# Substitutions in a nanobody designed against phosphoribosyl-ATP pyrophosphatase

The target is phosphoribosyl-ATP pyrophosphatase from Eubacteriales.

Target sequence: MNQNNVIKDLYEIIEDRKINPGENSYTSYLFEKGLDKILKKVGEECSEVIIGSKNNNKNEIIYEISDLIYHILVLMVEQNIKLEDIEKELSKRREKTGNKKPERIGVDKNS

Starting binder, numbered sequentially along the chain: DVQLVESGGGLVQPGGSLRLSCAASESYNISGQMAWYRQGPGEQRELVAVIEKDPDIYYADSVKGRFTISRDNAKNMVYLLMSNLRPEDTAVYYCNRGLSGPWGQGTQVTVSS

Backbone model:
């Protein structure tokens, strides 16, 4: 399976926008406004995911989830949280639950 | 599928005014954050103005006091009223939700005597 590095690539772009604010990008604008603005955007995008889901609009859900992920990455950069920190935590949780794989009797789908 | 269409650009003399329009398709929600950007010749695209859901409005320092962003939800339109235009305002202007692309064709504004 080819590794998709889109999230990692996006994180690195966001870091660069914090270091190079003279580009007048949307990301640089968020860092200029600071933590409270970034947190407000995270909350707003989360609400839009809920609304899109209640409306059963797949394209809107995908859009709003992508926006939420983007703003979470901005928050992580603002707070010096690395992608590796999140991966380590999630790996730890998966390891605790063990490797529980379905032992279905030759059936690949639910009935 | 084109979701946002910019218009209203043109040739104007220094000190003049223009109103740019951003027409959104019916399925495009403009009630959240919307923004105007511009890209001058040989320059990177830069943020010009942002209108937030809580009608907070932000302007780049270079345009503050001269440009006004607004929105009409009933018409599904976003506007940028530009006054006291200067040659340095010459650019292609784009509207967007504030994230990176995709970008439309934009609308050309040229300020020249």
């Amino acid at each position: 399976m080819n590794q998709n590095n889109v999230i990692k690539d996006l994180y690195e772009i966001i870091e660069d926008r914090k270091i190079n604010p003279g580009e007048n990008s949307y990301t640089s604008y968020l860092f200029e406004k600071g933590l409270d603005k970034i947190l407000k955007k995270v909350g707003e995008e989360c609400s839009e995911v809920i609304i899109g889901s209640k409306n059963n609009n797949k394209n809107e859900i995908i859009y709003e989830i992508s926006d939420l992920i983007y703003h979470i990455l901005v928050l992580m950069v603002e707070q010096n949280i690395k992608l590796e920190d999140i991966e380590k935590e999630l790996s730890k949780r998966r390891e605790k639950t063990g490797n529980k794989k379905p032992e279905r009797i030759g059936v690949d789908k639910n009935s | 599928d084109v979701q946002l269409v910019e218009s209203g650009g043109g040739l104007v003399q220094p000190g003049g005014s223009l109103r740019l329009s951003c027409a959104a398709s019916e399925s495009y929600n403009i009630s959240g954050q919307m923004a105007w950007y511009r890209q001058g010749p040989g320059e990177q695209r830069e943020l010009v103005a942002v209108i937030e859901k809580d009608p907070d409005i932000y302007y780049a320092d270079s345009v503050k006091g001269r440009f006004t962003i607004s929105r009409d939800n009933a018409k599904n339109m976003v506007y940028l009223l530009m006054s006291n235009l200067r040659p340095e305002d010459t650019a292609v202007y784009y509207c967007n939700r504030g994230l990176s692309g995709p970008w439309g064709q934009g609308t050309q504004v040229t300020v020249s005597s």

All structures and binding outcomes here are computed predictions, with no measurements behind them.

1. With binder substitutions lysine 53 to arginine and leucine 99 to phenylalanine, predicted affinity is higher than for the starting design. Arg53 only grazes target Glu48, with which lysine forms a salt bridge. Phe99, like leucine, rests against target Tyr26, Asp67 and Tyr70. Its ring may suit the tyrosines better, although neither substitution is tested alone. Both are carried forward.

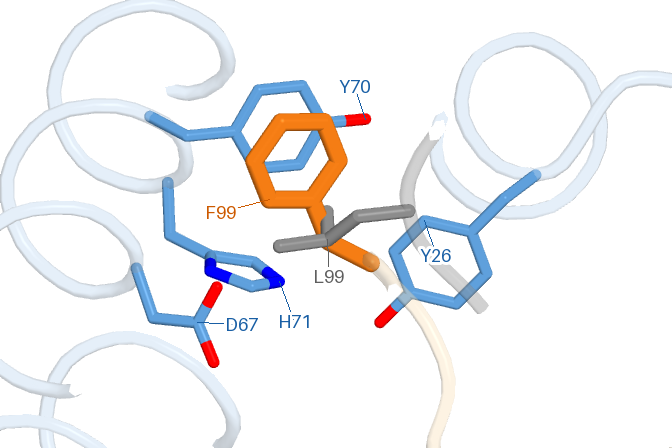
Leucine 99 to phenylalanine, with the old side chain gray, the new one orange, and target Tyr26, Asp67, Tyr70 and His71 blue. Here and below, any dashes link polar atoms that lie close in one sampled model; the text goes by what most predictions agree on, which may be fewer bonds.

2. With aspartate 54 to serine, isoleucine 57 to leucine and glycine 98 to leucine, modelled binding holds about steady. Ser54 trades a salt bridge with target Lys40 for a hydrogen bond, and Leu57 brushes target Tyr29. Leu98 meets target Tyr26 and hydrogen-bonds through its backbone to target Tyr63. The binder shifts, gaining hydrogen bonds elsewhere but losing its Leu47 contacts, so gains and losses may cancel. The running best is unchanged.

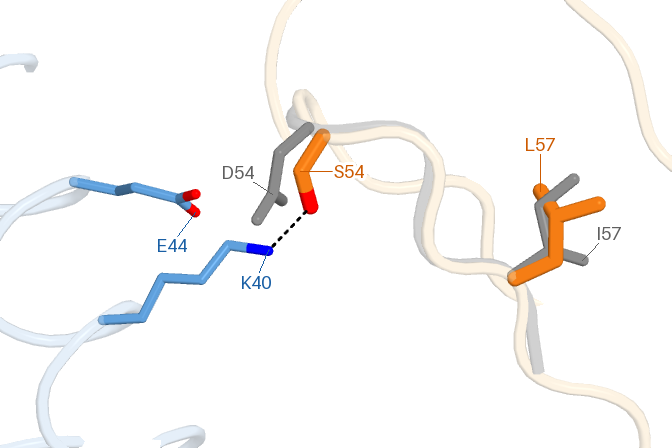
Aspartate 54 to serine and isoleucine 57 to leucine, with target Lys40 and Glu44 and the earlier binder superposed on the new pose.

3. With glutamine 33 to aspartate, tyrosine 58 to phenylalanine, glycine 98 to leucine and serine 100 to glycine, the binder is predicted to bind more avidly. Asp33 exchanges contact with target Tyr26 for a salt bridge to target Lys41. Phe58 extends its packing from target Tyr29 to Asn24, Ser25 and Tyr26. Leu98 again engages target Tyr26 and Tyr63, while residue 100 stays marginal. These gains apparently outweigh the contacts that binder Glu46 and Leu47 lose as the pose moves. All four substitutions are kept.

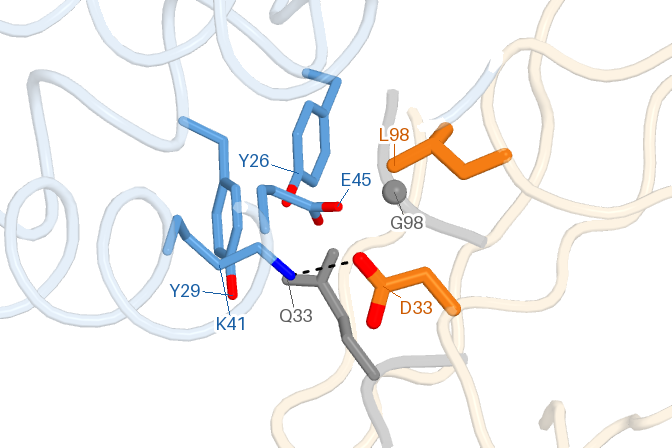
Glutamine 33 to aspartate and glycine 98 to leucine, with target Tyr26, Tyr29, Lys41 and Glu45.

4. The variant with aspartate 33 to glutamate, aspartate 54 to glutamate and phenylalanine 99 to leucine is expected to bind less tightly than the running best. Glu33 still pairs with target Lys41 but adds target Asp67 to its acidic neighbours. Glu54 loses the salt bridge to target Lys40, and Leu99 contacts target Asp67 in place of Tyr26. The longer acids may position their charges less well, though the missing ring could also matter. None is retained.

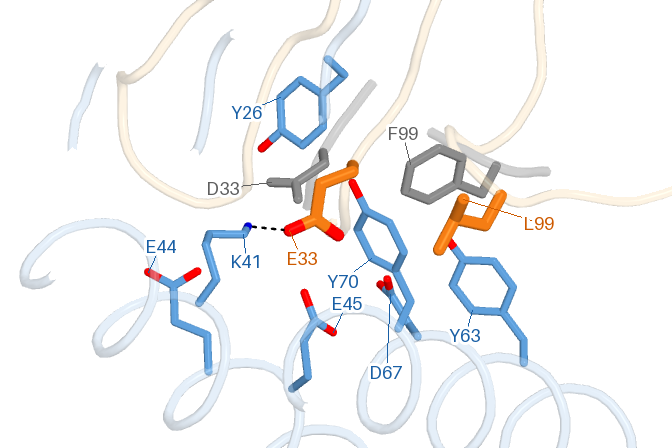
Aspartate 33 to glutamate and phenylalanine 99 to leucine, with target Tyr26, Lys41, Asp67 and Tyr70.

5. Carrying arginine 53 to glycine and phenylalanine 58 to arginine, the binder is predicted to associate far less readily, and the variant is dropped. No reliable pose emerges, so only the earlier contacts offer clues. Glycine cannot keep the salt bridge that Arg53 now makes with target Glu48, and Arg58 would bring charge to a site where a ring lies against target Tyr26 and Tyr29.

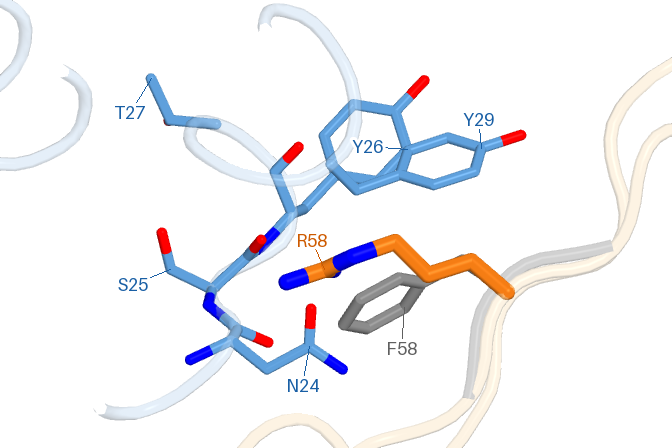
Phenylalanine 58 to arginine, superposed on the earlier pose, with target Asn24, Ser25, Tyr26 and Tyr29.

6. Once isoleucine 57 to serine, phenylalanine 58 to tyrosine and arginine 97 to leucine are introduced, binding is expected to decrease sharply. Ser57 stays peripheral, while Tyr58 keeps most of the packing and hydrogen-bonds to the backbone of target Ser25. Leu97 still touches target Tyr63 but forfeits the salt bridge to target Glu60, plausibly the main cost. The running best stands.

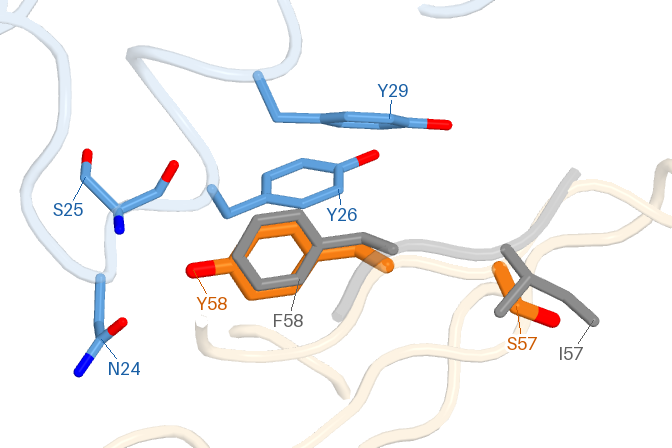
Phenylalanine 58 to tyrosine and isoleucine 57 to serine, with target Asn24, Ser25, Tyr26 and Tyr29.

7. For arginine 53 to isoleucine, aspartate 54 to glutamate, aspartate 56 to histidine and phenylalanine 58 to valine, predicted affinity is much lower. Ile53 and His56 give up salt bridges to target Glu48 and Lys37, respectively, although Glu54 here keeps the one to target Lys40. Val58 reaches only target Tyr29, and the shifted binder loses the Leu98 hydrogen bond to target Tyr63. Reduced charge pairing and packing probably both contribute, and the variant is set aside.

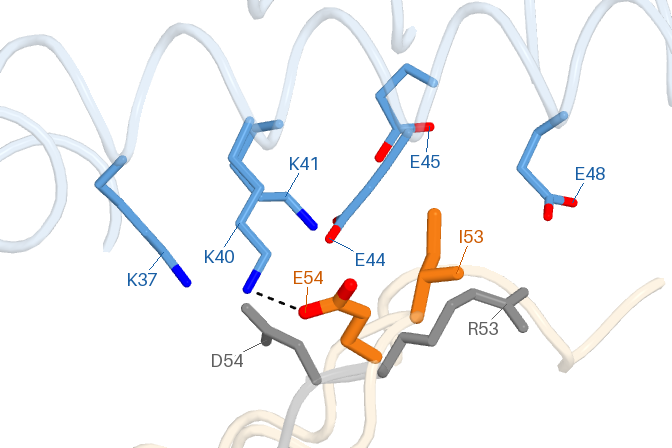
Aspartate 54 to glutamate and arginine 53 to isoleucine, with target Lys37, Lys40, Glu44 and Glu48.

8. With glutamate 52 to leucine and arginine 97 to isoleucine, computed binding deteriorates greatly, and the binder's placement is uncertain. In the running best, Glu52 pairs with target Lys37 and Lys41 and hydrogen-bonds to target Tyr26 and Tyr29, while Arg97 pairs with target Glu60. Aliphatic side chains can form none of these bonds, which likely explains the decline. Neither is kept.

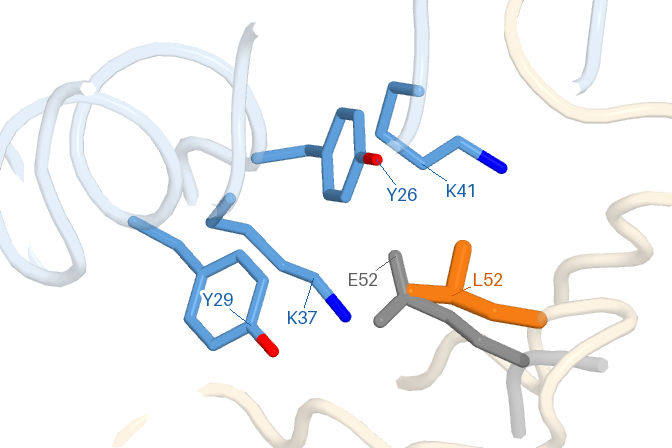
Glutamate 52 to leucine, with target Tyr26, Tyr29, Lys37 and Lys41.

9. With aspartate 33 to arginine, arginine 97 to tyrosine and leucine 98 to phenylalanine, the binder is predicted to bind far less avidly. Arg33 gains salt bridges to target Glu45 and Asp67 but faces the like charge of target Lys41. Tyr97 loses the pairing with target Glu60. Phe98 reaches target Tyr70 but lacks the backbone bond to target Tyr63. The pose also moves, separating binder Glu52 from target Lys37. The new bridges seem insufficient compensation, and the variant is discarded.

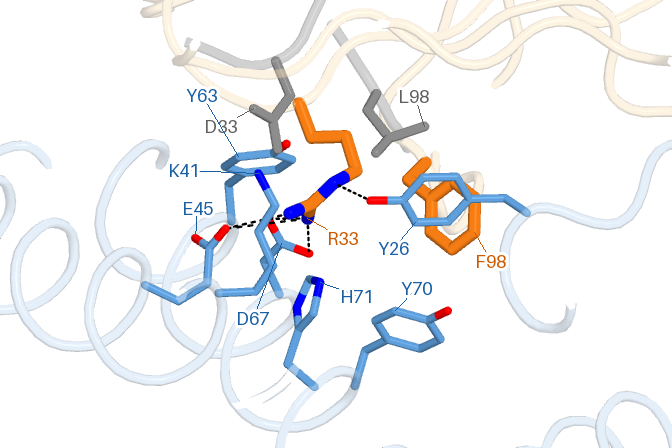
Aspartate 33 to arginine and leucine 98 to phenylalanine, with target Tyr26, Lys41, Glu45, Asp67 and Tyr70.

10. The variant with glutamate 52 to tyrosine, aspartate 54 to threonine, isoleucine 57 to valine and phenylalanine 58 to isoleucine is expected to bind much less tightly and is not kept. Its contacts cannot be assigned reliably. It removes acids that pair with target Lys37, Lys40 and Lys41, together with the ring at binder position 58, and any of these losses could contribute.

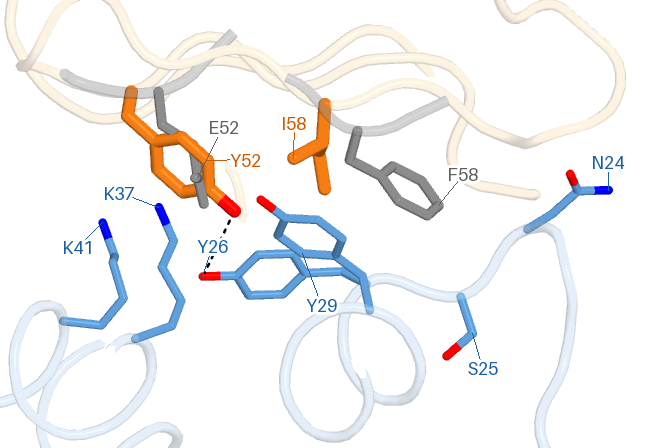
Glutamate 52 to tyrosine and phenylalanine 58 to isoleucine, with target Tyr26, Tyr29, Lys37 and Lys41.

11. Carrying valine 50 to isoleucine, aspartate 56 to leucine and leucine 98 to phenylalanine, the binder is predicted to associate far less readily, with no dependable pose. Binder Val50 and Leu98 both sit against target Tyr26, so larger replacements might crowd it. Leu56 also lacks the charge to pair with target Lys37. The running best remains in place.

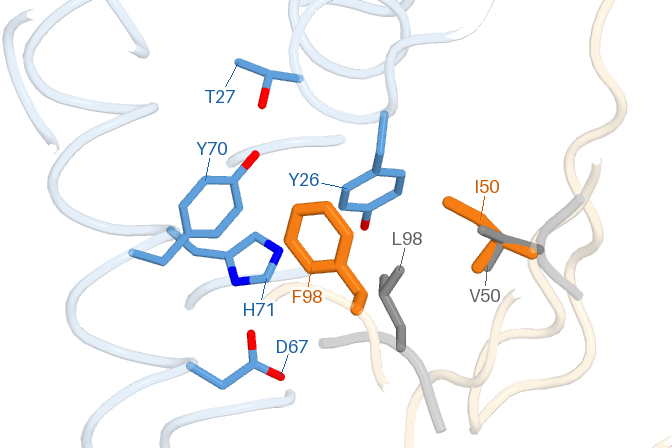
Leucine 98 to phenylalanine and valine 50 to isoleucine, with target Tyr26, Asp67 and Tyr70.

12. Once proline 55 to asparagine, phenylalanine 58 to tryptophan and glycine 101 to serine are introduced, binding is expected to increase. Trp58 preserves packing against target Ser25, Tyr26 and Tyr29 and adds a hydrogen bond to the backbone of target Asn24. Its indole, a broad ring with an NH donor, is the likeliest source of the gain. Residues 55 and 101 make no lasting target contact before or after, though they could alter loop shape. All three substitutions enter the running best.

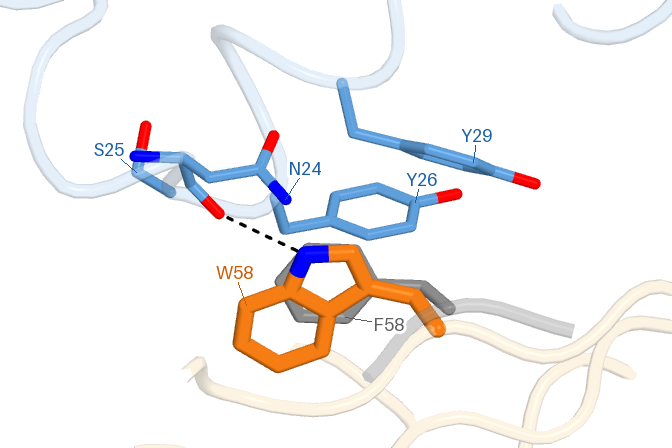
Phenylalanine 58 to tryptophan, with target Asn24, Ser25, Tyr26 and Tyr29.

13. For glutamate 52 to methionine, arginine 53 to asparagine, leucine 98 to phenylalanine and glycine 100 to glutamine, predicted affinity is far lower and the pose is unresolved. Neutral residues at 52 and 53 cannot maintain the salt bridges to target Lys37 and Glu48. Added bulk at 98 and 100 may also fit poorly beside target Tyr26 and Tyr63. Nothing is carried forward.

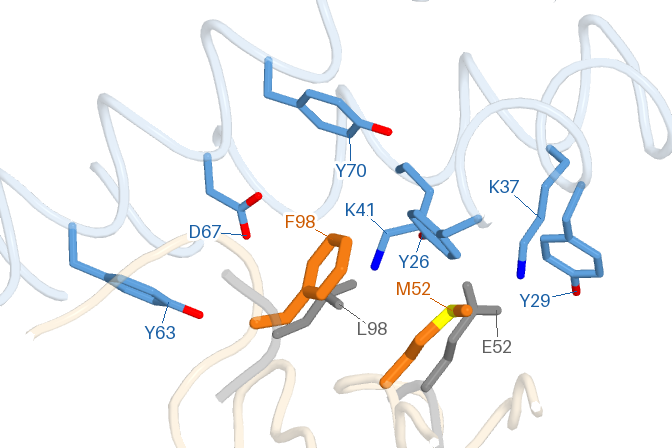
Glutamate 52 to methionine and leucine 98 to phenylalanine, with target Tyr26, Lys37, Tyr63 and Tyr70.

14. With aspartate 33 to tryptophan, arginine 97 to methionine and leucine 98 to tryptophan, computed binding deteriorates severely, and no trustworthy complex results. The substitutions remove the charged partners of target Lys41 and Glu60, and the new indoles may be too large for the space that aspartate and leucine occupy. The variant is dropped.

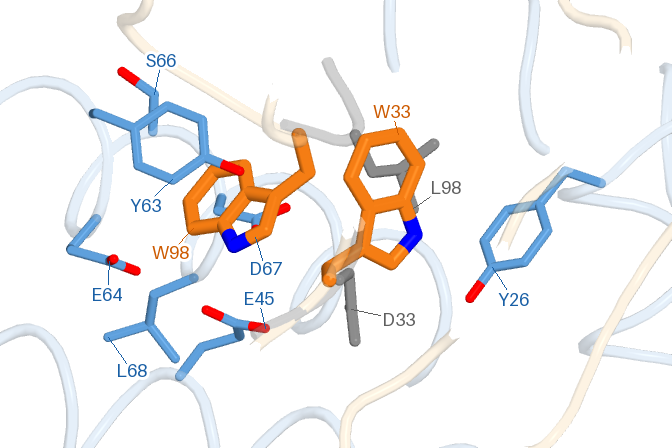
Leucine 98 to tryptophan and aspartate 33 to tryptophan, superposed on the earlier pose, with target Tyr26, Glu45, Tyr63 and Asp67.

15. With aspartate 56 to histidine and glycine 100 to asparagine, the binder is predicted to bind less avidly. His56 merely skims target Tyr29 and Lys37, whereas aspartate forms a salt bridge with that lysine. Asn100 makes fuller contact with target Tyr63 than glycine does, apparently without making up for the loss. Neither is retained.

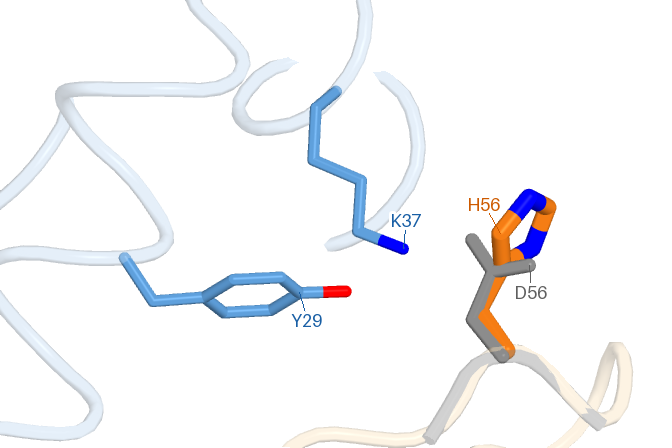
Aspartate 56 to histidine, with target Tyr29 and Lys37.

16. The variant with aspartate 33 to asparagine, arginine 53 to tyrosine, aspartate 56 to tyrosine and tryptophan 58 to tyrosine is expected to bind far less tightly. Binder Asn33 hydrogen-bonds to target Lys41 and Glu45, Tyr53 lies against target Glu44 and Glu48, and Tyr56 engages target Lys33 instead of Lys37. Each replaces a salt bridge, suggesting that neutral contacts are poor substitutes here. Tyr58 also loses contact with target Asn24 and Ser25. The running best is unchanged.

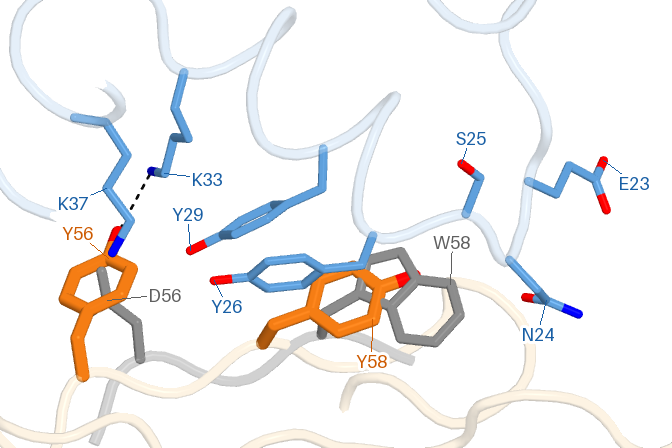
Tryptophan 58 to tyrosine and aspartate 56 to tyrosine, with target Asn24, Tyr26, Tyr29, Lys33 and Lys37.

17. Carrying tryptophan 58 to phenylalanine and glycine 100 to serine, the binder is predicted to associate less readily. Phe58 covers the same patch but cannot hydrogen-bond to the backbone of target Asn24. Ser100 settles against target Tyr63, and binder Ala60 and Asp61 gain contacts along target Glu23 and Asn24. The result supports a role for the indole, although serine may carry its own cost. The variant is not adopted.

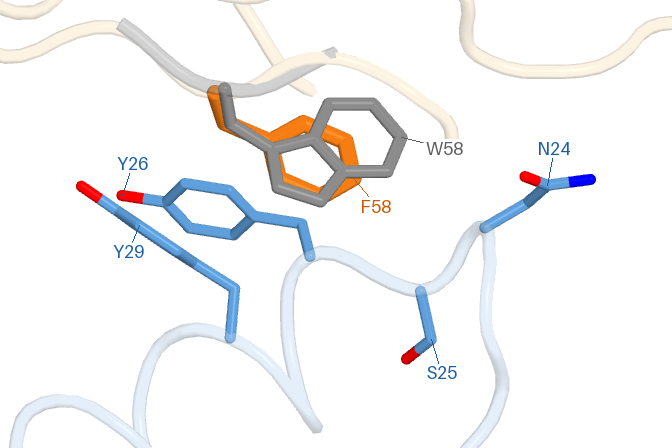
Tryptophan 58 to phenylalanine, with target Asn24, Ser25, Tyr26 and Tyr29.

The overall best is variant 12, which builds on variants 1 and 3. It differs from the start by Asp33, Arg53, Asn55, Trp58, Leu98, Phe99, Gly100 and Ser101. Its predicted binding is far better than that of the starting design, and its interface is modelled with moderate confidence.

Final binder: DVQLVESGGGLVQPGGSLRLSCAASESYNISGDMAWYRQGPGEQRELVAVIERDNDIWYADSVKGRFTISRDNAKNMVYLLMSNLRPEDTAVYYCNRLFGSPWGQGTQVTVSS

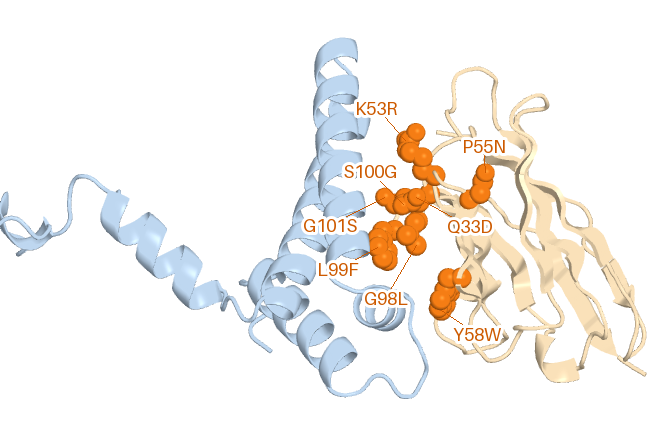
The final complex, with the target pale blue, the binder pale orange and side chains that differ from the start as orange spheres.

The predictions favor a binder that matches the charges on the target's helices. Binder Asp33 pairs with target Lys41, binder Glu52 and Asp56 with target Lys37, and binder Asp54 with target Lys40. Arginines at binder positions 53 and 97 meet target Glu48 and Glu60, respectively.

They also favor close packing on the target's tyrosines. Binder position 58 does best with tryptophan, which covers target Tyr26 and Tyr29 while bonding to the adjacent loop. Binder Val50 and Leu98 support target Tyr26, binder Arg97 lies against target Tyr63, and binder Phe99 meets target Tyr70. Glycine suffices at position 100.

The predictions disfavor neutralizing or reversing the paired charges, lengthening the acids at 33 and 54, removing the ring at 58, and placing an aromatic residue at 98. Serine at 54 is a possible exception, appearing in a variant that holds level. Because every variant combines substitutions, each preference is an inference from the pattern across variants.